User: The target is a DUF4351 domain-containing protein from Cyanophyceae.

Target sequence: MSSLYFQAELSTILPQQQEGVMEIVTSWMEQGMRQATVSLVQRLLNRRCGGISPELDLAVQQLSTPQLEELSEALLDFTSEADLVAWLNERTEG

Starting nanobody binder, numbered sequentially along the chain: QVQLQESGGGLVQAGGSLRLSCAASGITSAFYRMAWYRQTPGKQRERIAIIRFAGVTKYVDSVKGRFTISRDDAKNTMYLQMNSLIPEDTAVYYCNLKEFNYYGEDEFWGRGTQVTVSS

Predicted complex (target, then binder):
Amino acid sequence: MSSLYFQAELSTILPQQQEGVMEIVTSWMEQGMRQATVSLVQRLLNRRCGGISPELDLAVQQLSTPQLEELSEALLDFTSEADLVAWLNERTEG
Amino acid sequence: QVQLQESGGGLVQAGGSLRLSCAASGITSAFYRMAWYRQTPGKQRERIAIIRFAGVTKYVDSVKGRFTISRDDAKNTMYLQMNSLIPEDTAVYYCNLKEFNYYGEDEFWGRGTQVTVSS
């Protein structure tokens, strides 16, 4: 409902302005989806590892969406915080 | 923005030692790593030591066993202990830091410090 209403209102402005508004809305949606993914991954990590330090929580918040997806697969095999540390460390080789 | 300041370079006789320091300020990511590079005139800058997020270190063969990279997280300072120096170690040494963020990576360089090893 609100998405259809937004699209109808968007059609009332110039095409160049429409492109700018759509870019902003898309960015907000992507940020929201990423933050939800971070929250889910952090919750799963806490259950798999028995808790993780605030320092590691902050590092997980810096992961890209593709990296979060990779971590969500890898964490299925985690048994401790040390497994997360090793996984993150491997991503800092470059 | 990250700023890096090297110190500890200078002139030393072959067989001697030097300790380089790199003070970092303005780090905004909990997810970063630091490294030492060196460059001689006419050659490409070479990464010689790296200390990764969890403190795991790696060295190129030419310095392995002689150089030790370390980090004091409380001071945001990285060190390079250089022992058994040889004339081939003469170079400008650069501190390097890379921050990892959800939107990409940001890389920062110090201005460099000269190390000269006389025979």
């Amino acid at each position: 409902m609100s998405s259809l209403y937004f699209q109808a209102e968007l059609s009332t402005i110039l095409p160049q302005q429409q492109e700018g508004v759509m870019e902003i809305v898309t960015s907000w949606m992507e940020q929201g989806m990423r933050q939800a993914t971070v929250s889910l991954v952090q919750r799963l990590l806490n259950r798999r590892c028995g808790g993780i330090s605030p320092e590691l929580d902050l590092a997980v918040q810096q992961l890209s969406t593709p990296q979060l997806e990779e971590l969500s697969e890898a964490l299925l095999d985690f048994t401790s915080e040390a497994d997360l540390v090793a996984w993150l460390n491997e991503r800092t080789e470059g | 923005q990250v700023q890096l300041q090297e110190s500890g370079g200078g002139l030393v006789q072959a067989g001697g030692s030097l300790r380089l320091s790199c003070a970092a300020s303005g780090i905004t990511s909990a997810f970063y790593r630091m490294a030492w590079y060196r460059q001689t005139p006419g050659k490409q800058r070479e990464r010689i030591a790296i200390i990764r997020f969890a403190g795991v270190t790696k060295y190129v063969d030419s310095v392995k066993g002689r150089f030790t990279i370390s980090r004091d997280d409380a001071k945001n300072t990285m060190y390079l202990q250089m022992n058994s120096l040889i004339p081939e170690d003469t170079a400008v040494y650069y501190c390097n830091l890379k921050e990892f963020n959800y939107y990409g990576e940001d890389e920062f360089w110090g201005r460099g410090t000269q190390v000269t090893v006389s025979s």

Reply: All structures and binding effects here are computed predictions, not experimental measurements.

User: The first variant makes the binder edits Arg33→Ser, Phe53→Trp and Tyr102→Val. Arg33 touches target Thr92 and Gly94, Phe53 sits against target Leu56, Ala59, Leu88 and Thr92, and Tyr102 meets target Arg34 and Gln62. What happens?

Reply: The predicted effect is strongly negative. No reliable pose emerges, and with all three CDR loops edited, no single edit can be blamed.

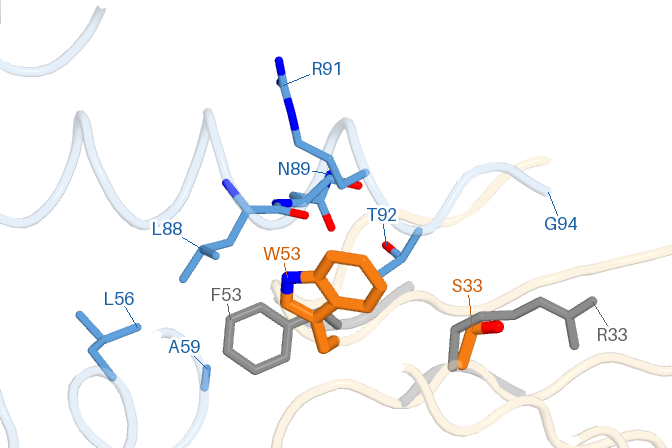
Phe53→Trp and Arg33→Ser, overlaid on the earlier pose near target Leu88 and Thr92, with old side chains gray, new ones orange and target residues blue. Throughout, dashed lines are the polar contacts of just the one model drawn; a bond that most other predictions lack is treated as absent in the text.

User: What about Ile50→Leu, Arg52→Ala and Phe100→Ser? Ile50 grazes target residues 92–94, Arg52 touches target Thr92 and salt-bridges Glu93, and Phe100 also leans on Thr92.

Reply: This has a strongly negative predicted effect, with no dependable pose. Shrinking two side chains around target Thr92 may remove too much packing.

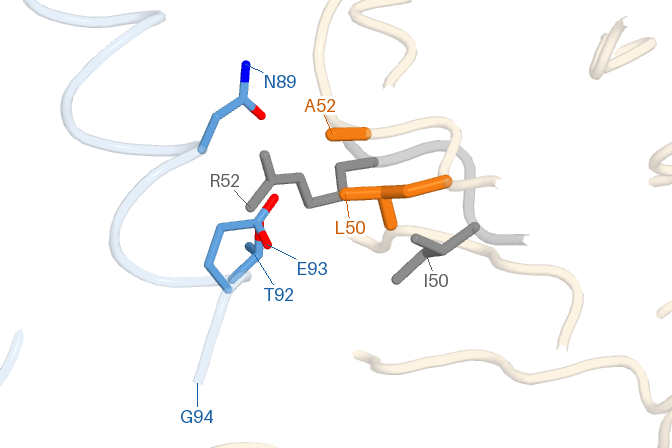
Arg52→Ala and Ile50→Leu near target Thr92 and Glu93.

User: And Tyr102→Asp alone? This CDR3 tyrosine rests on target Arg34 and shares a backbone hydrogen bond with target Gln62.

Reply: The predicted effect is sharply negative, and the placement becomes uncertain. A negative charge apparently cannot replace the ring's packing, even near an arginine.

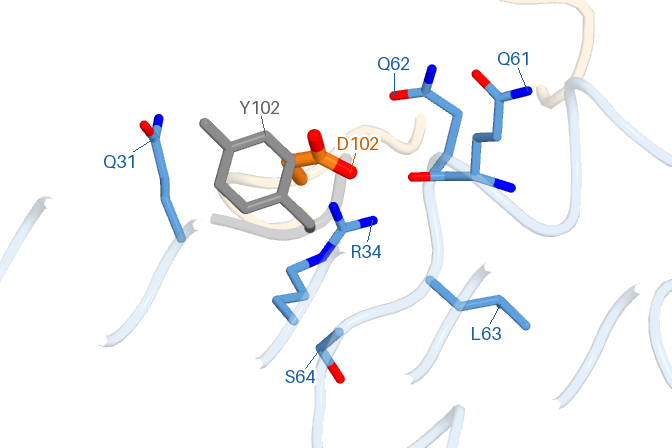
Tyr102→Asp, overlaid on the earlier pose near target Arg34 and Gln62.

User: How does Arg52→Lys fare in CDR2, where arginine contacts target Thr92 and Glu93?

Reply: The predicted effect is positive, making this the running best. Lys52 lies against target Asn89 instead. Binder Phe53 reaches target Glu55 and shifts its backbone hydrogen bond from Thr92 to Asn89, while binder Arg33 and Arg47 each lose a bond to the target backbone. The slimmer side chain may let the loop settle better.

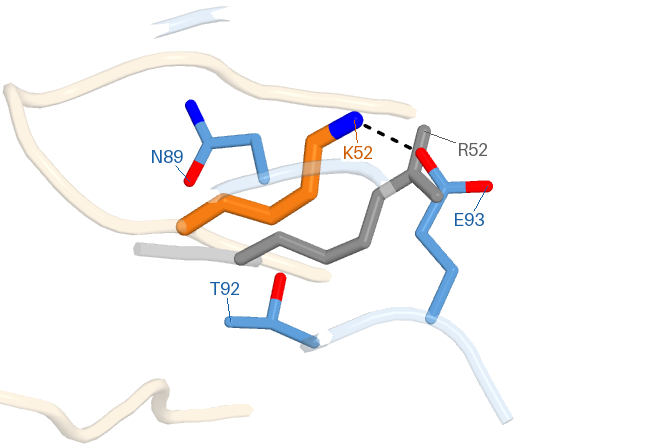
Arg52→Lys beside target Asn89, Thr92 and Glu93.

User: With Lys52 kept, what of Ser29→Tyr, Phe31→Tyr and Tyr102→Pro? Ser29 brushes target Gln62, Phe31 nestles among target Ala59, Gln62, Leu63, Leu88 and Thr92, and Tyr102 holds target Arg34 and Gln62.

Reply: Together their predicted effect is negative. Tyr29 packs against target Gln62, and Tyr31 hydrogen-bonds to target Gln62 and Leu88. Pro102 touches both of the tyrosine's partners but loses the backbone bond. Burying a hydroxyl at 31 may be costly, though that edit is not isolated.

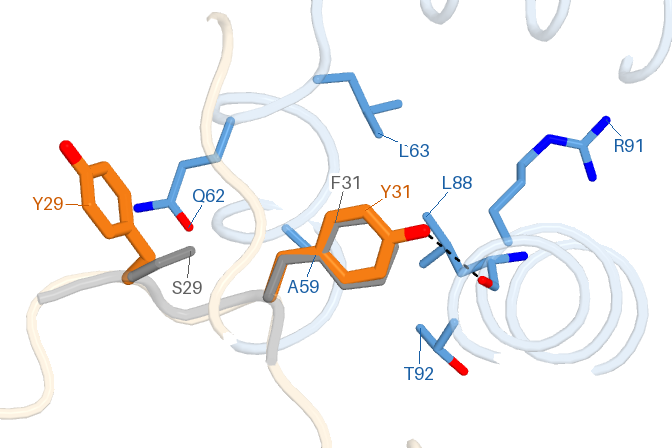
Phe31→Tyr and Ser29→Tyr near target Gln62, Leu63 and Leu88.

User: Consider Phe31→Arg, Phe53→Gly and Tyr102→Phe. Both phenylalanines contact target Ala59 and Leu88, and Tyr102 lies on target Arg34.

Reply: A strongly negative effect is predicted, without a trustworthy pose. Adding charge to that greasy patch while removing a ring from it is a plausible cause.

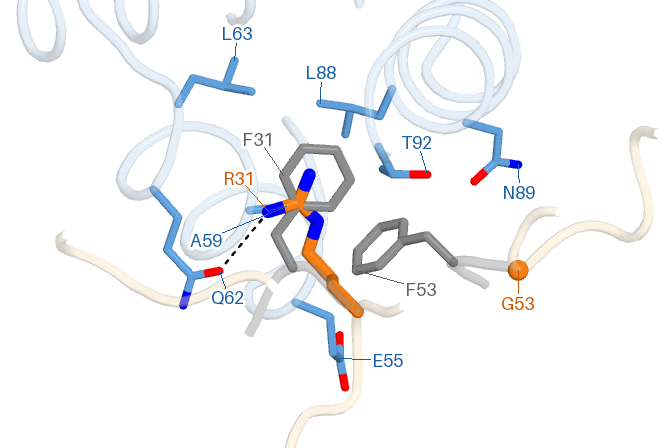
Phe31→Arg and Phe53→Gly near target Ala59 and Leu88.

User: What does Phe31→Ala do alone, at the CDR1 position spanning target Ala59, Leu63 and Leu88?

Reply: Its predicted effect is heavily negative, and no clear pose remains. A methyl group is probably too small to cover this hydrophobic patch.

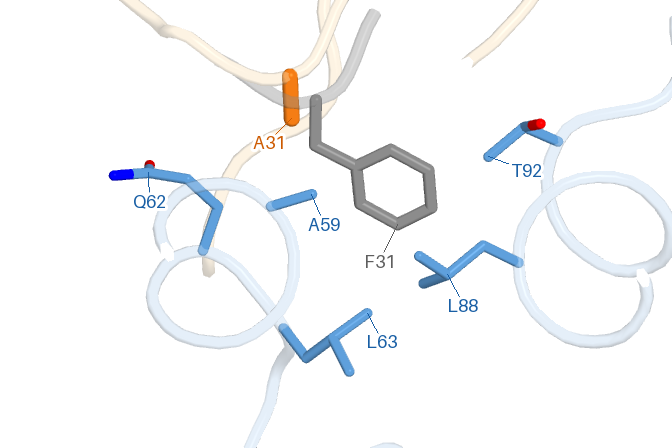
Phe31→Ala near target Ala59, Leu63 and Leu88.

User: How about Thr28→Ile, Phe31→Leu and Lys52→Thr? Thr28 has no stable contact, Phe31 covers that patch, and Lys52 touches target Asn89.

Reply: The predicted effect is roughly neutral, so the running best stands. Ile28 stays unengaged, Leu31 keeps all the ring's partners except target Leu63, and Thr52 hydrogen-bonds to target Asn89. Binder Phe53 loses several contacts while other residues gain some, so the changes may cancel.

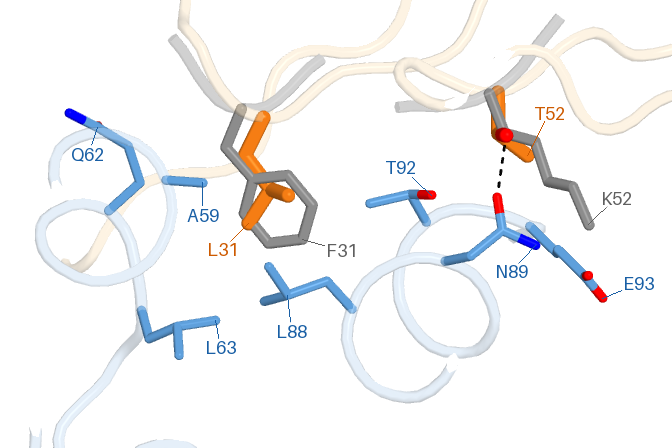
Phe31→Leu and Lys52→Thr near target Leu63, Leu88 and Asn89.

User: And Phe31→Met, Lys52→Gln and Asn101→Ser? Phe31 sits on the target's Ala59 patch, Lys52 on its Asn89, and Asn101 skims its Gln62.

Reply: Here the predicted effect is strongly negative, with no convincing pose. Flexible methionine might anchor the patch poorly, but either other edit could be responsible.

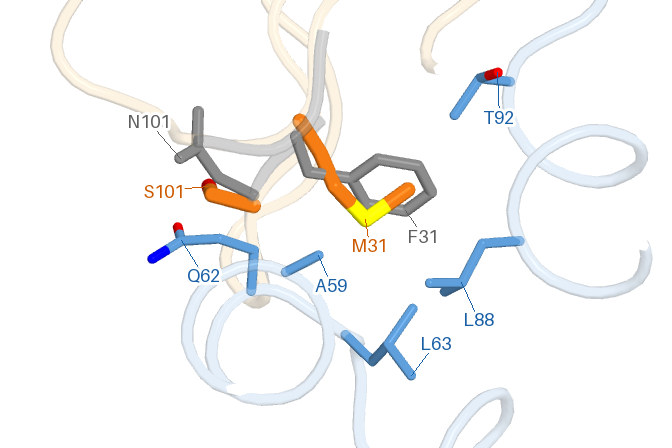
Phe31→Met and Asn101→Ser near target Ala59 and Gln62.

User: What if Tyr102→Trp replaces the ring that meets target Arg34 and Gln62?

Reply: The predicted effect is strongly negative. Trp102 keeps both interactions, and elsewhere binder Phe53 leaves target Glu55 while contacts form at target Glu93 and Gly94. These changes do not explain the drop.

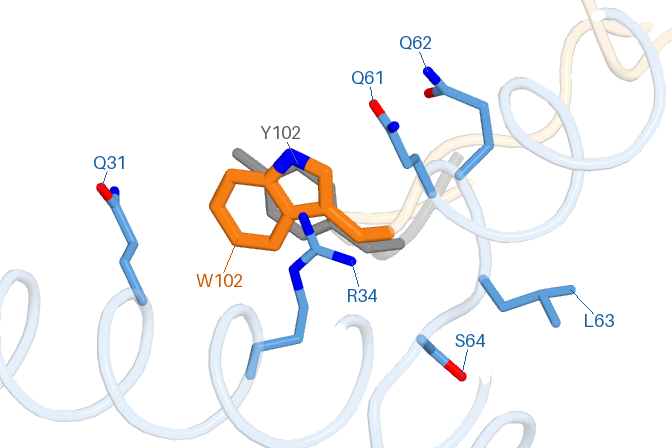
Tyr102→Trp beside target Arg34 and Gln62.

User: What about Phe53→Leu? The ring touches target Glu55, Leu56, Ala59 and Leu88, and its backbone hydrogen-bonds to target Asn89.

Reply: The predicted effect is positive, and this becomes the running best. Leu53 retains all those contacts, and binder Ala54 gains a backbone hydrogen bond to target Glu55. A smaller hydrophobic side chain may fit more comfortably between the target's helices.

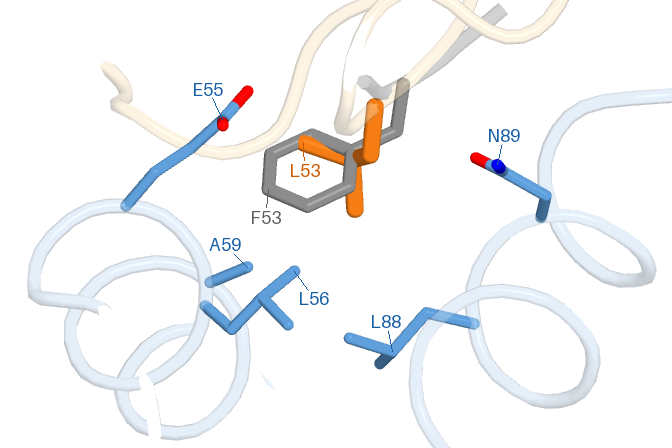
Phe53→Leu among target Glu55, Leu56, Ala59 and Leu88.

User: With Lys52 and Leu53 in place, how does Asn101→Asp do? Asn101 only grazes target Gln62.

Reply: It has a negative predicted effect. Asp101 makes the same faint contact, so the contacts offer no explanation, though an unpartnered charge could be unfavorable.

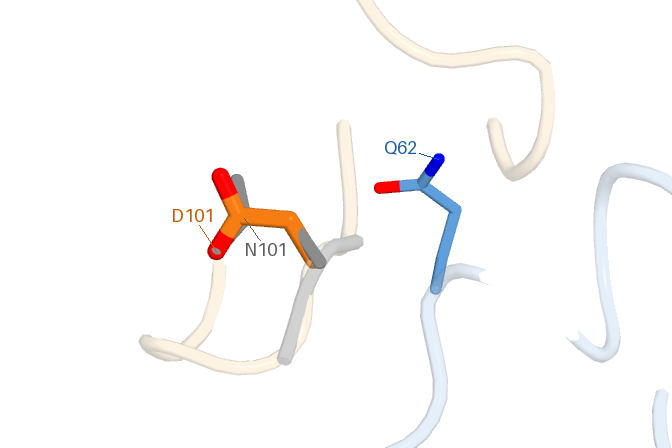
Asn101→Asp near target Gln62.

User: Suppose Asn101→Asp comes with Phe31→Leu and Ala54→Met. Asn101 skims target Gln62, Phe31 covers the hydrophobic patch, and Ala54 bonds to target Glu55 and touches Val85.

Reply: The combined predicted effect is negative. Leu31 loses target Leu63 and Leu88, Met54 trades the hydrogen bond for packing on target Glu55 and Leu56, and Asp101 remains peripheral. Since Asp101 is unfavorable alone, the other two edits are hard to judge.

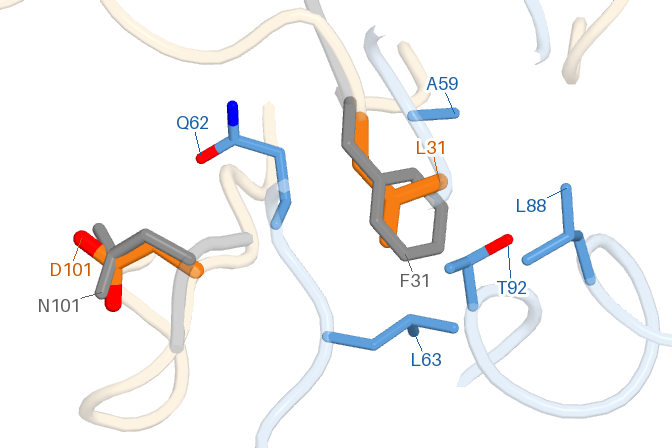
Phe31→Leu and Asn101→Asp near target Gln62, Leu63 and Leu88.

User: Does Phe31→His suit the site formed by target Ala59, Gln62, Leu63, Leu88 and Thr92?

Reply: The predicted effect is severely negative, leaving no reliable pose. Histidine is also a flat ring, but a polar one, which suggests that hydrophobicity matters more here than aromatic shape.

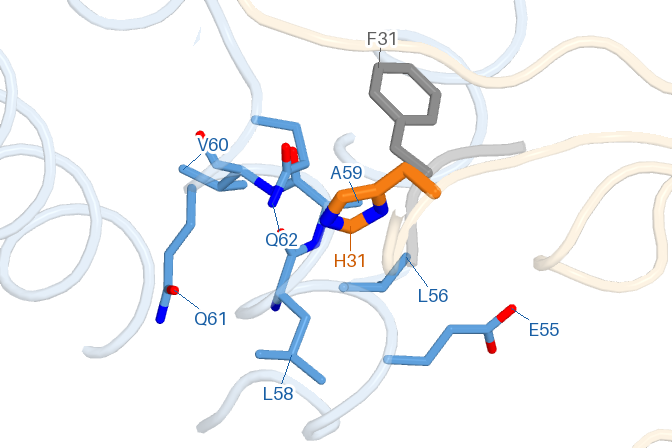
Phe31→His, overlaid on the earlier pose near target Leu58, Ala59 and Gln62.

User: And Ser29→Asp, where the serine just brushes target Gln62?

Reply: A strongly negative effect is predicted, and the pose is unresolved. So light a contact cannot account for that; the charge might disturb CDR1 near Phe31.

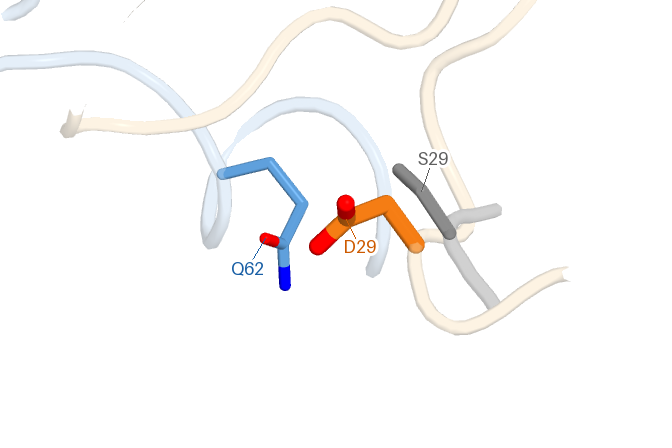
Ser29→Asp near target Gln62.

User: What of Phe31→Leu, Lys52→Leu and Tyr102→Pro? Phe31 covers the patch, Lys52 now touches target Asn89 and salt-bridges Glu93, and Tyr102 contacts target Gln31, Arg34 and Gln62.

Reply: Their predicted effect is positive, giving a new running best. Leu31 touches target Ala59, Gln62 and Thr92, Leu52 lies against target Asn89 and Glu93, and Pro102 rests on target Arg34 and Gln62. Binder Arg33 and Lys98 gain hydrogen bonds to target Gly94, while Leu53 lets go of target Glu55 and Leu56. Compact nonpolar side chains may fit well together, but no edit earns individual credit.

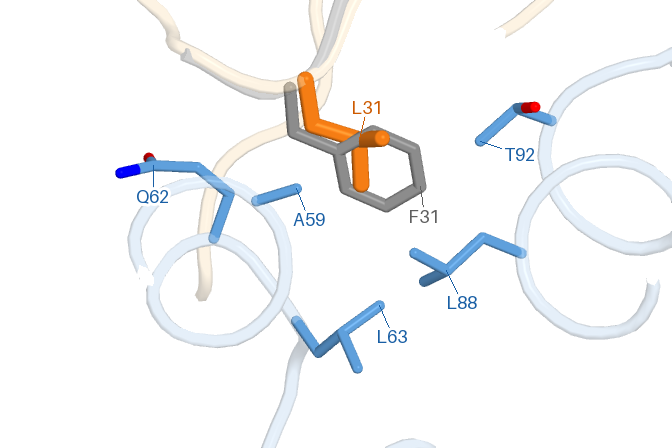
Phe31→Leu near target Ala59, Gln62 and Thr92.

User: Building on that, what does Arg33→Leu do? Arg33 packs against target Thr92 and hydrogen-bonds to the backbone of Thr92 and Gly94.

Reply: The predicted effect is strongly negative. Leu33 keeps the packing but cannot donate those bonds, and binder Lys98 also loses target Gly94. A new salt bridge from binder Arg47 to target Glu93 does not compensate. The end of the target's helix seems to need hydrogen-bond donors.

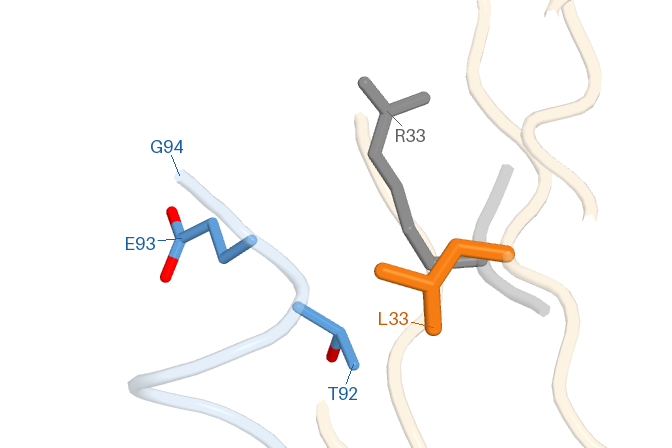
Arg33→Leu beside target Thr92, Glu93 and Gly94.

User: And Ser29→Tyr, Arg33→His and Leu53→Phe? Ser29 grazes target Gln62, Arg33 holds target Thr92 and Gly94, and Leu53 meets target Leu88 and Asn89.

Reply: This combination's predicted effect is strongly negative, with no credible pose. Histidine may be too short to replace arginine's bonds, and the edit at 53 reverses an earlier gain, but their shares are unknown.

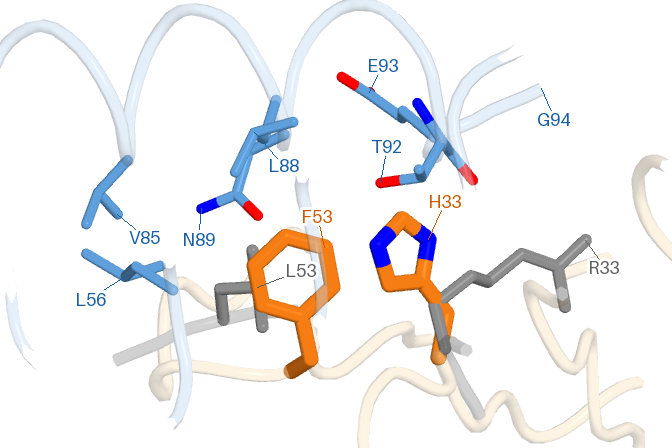
Leu53→Phe and Arg33→His, overlaid on the earlier pose near target Leu88, Asn89 and Thr92.

User: Which design is best overall?

Reply: It carries Phe31→Leu, Arg52→Leu, Phe53→Leu and Tyr102→Pro. Its modelled interface is confident, and it is predicted to be far better than the start.

Final sequence: QVQLQESGGGLVQAGGSLRLSCAASGITSALYRMAWYRQTPGKQRERIAIILLAGVTKYVDSVKGRFTISRDDAKNTMYLQMNSLIPEDTAVYYCNLKEFNPYGEDEFWGRGTQVTVSS

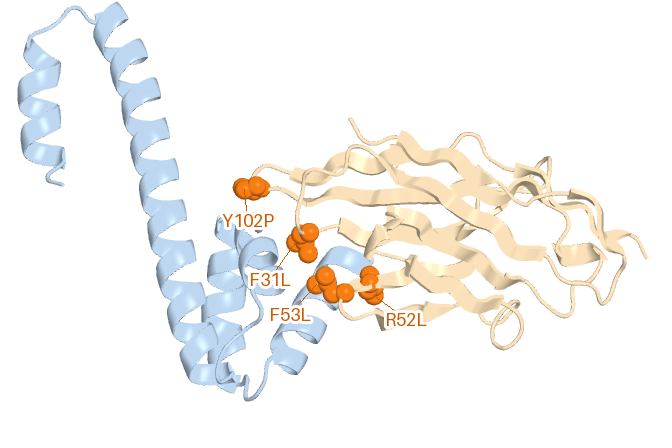
The whole final complex, with the target pale blue, the binder pale orange and side chains that differ from the start as orange spheres.

User: What does this target want from a binder?

Reply: The predictions favor substantial hydrophobic side chains at binder positions 31 and 53, facing the target's surface around Ala59, Leu88 and Thr92. Phenylalanine or leucine serves at 31, and leucine is preferred at 53. At 52, beside target Asn89 and Glu93, lysine does better than arginine, and leucine appears in the best combination.

They also favor keeping binder Arg33 to hydrogen-bond the backbone of target Thr92 and Gly94. Binder Arg47, Lys58 and Lys98 add polar contacts there and Phe100 adds packing, although none is varied alone. At binder position 102, tyrosine or, in combination, proline suits target Arg34 and Gln62.

The binder edits to avoid, by these predictions, are alanine or histidine at 31, leucine at 33, tryptophan at 102, and aspartate at 29, 101 or 102.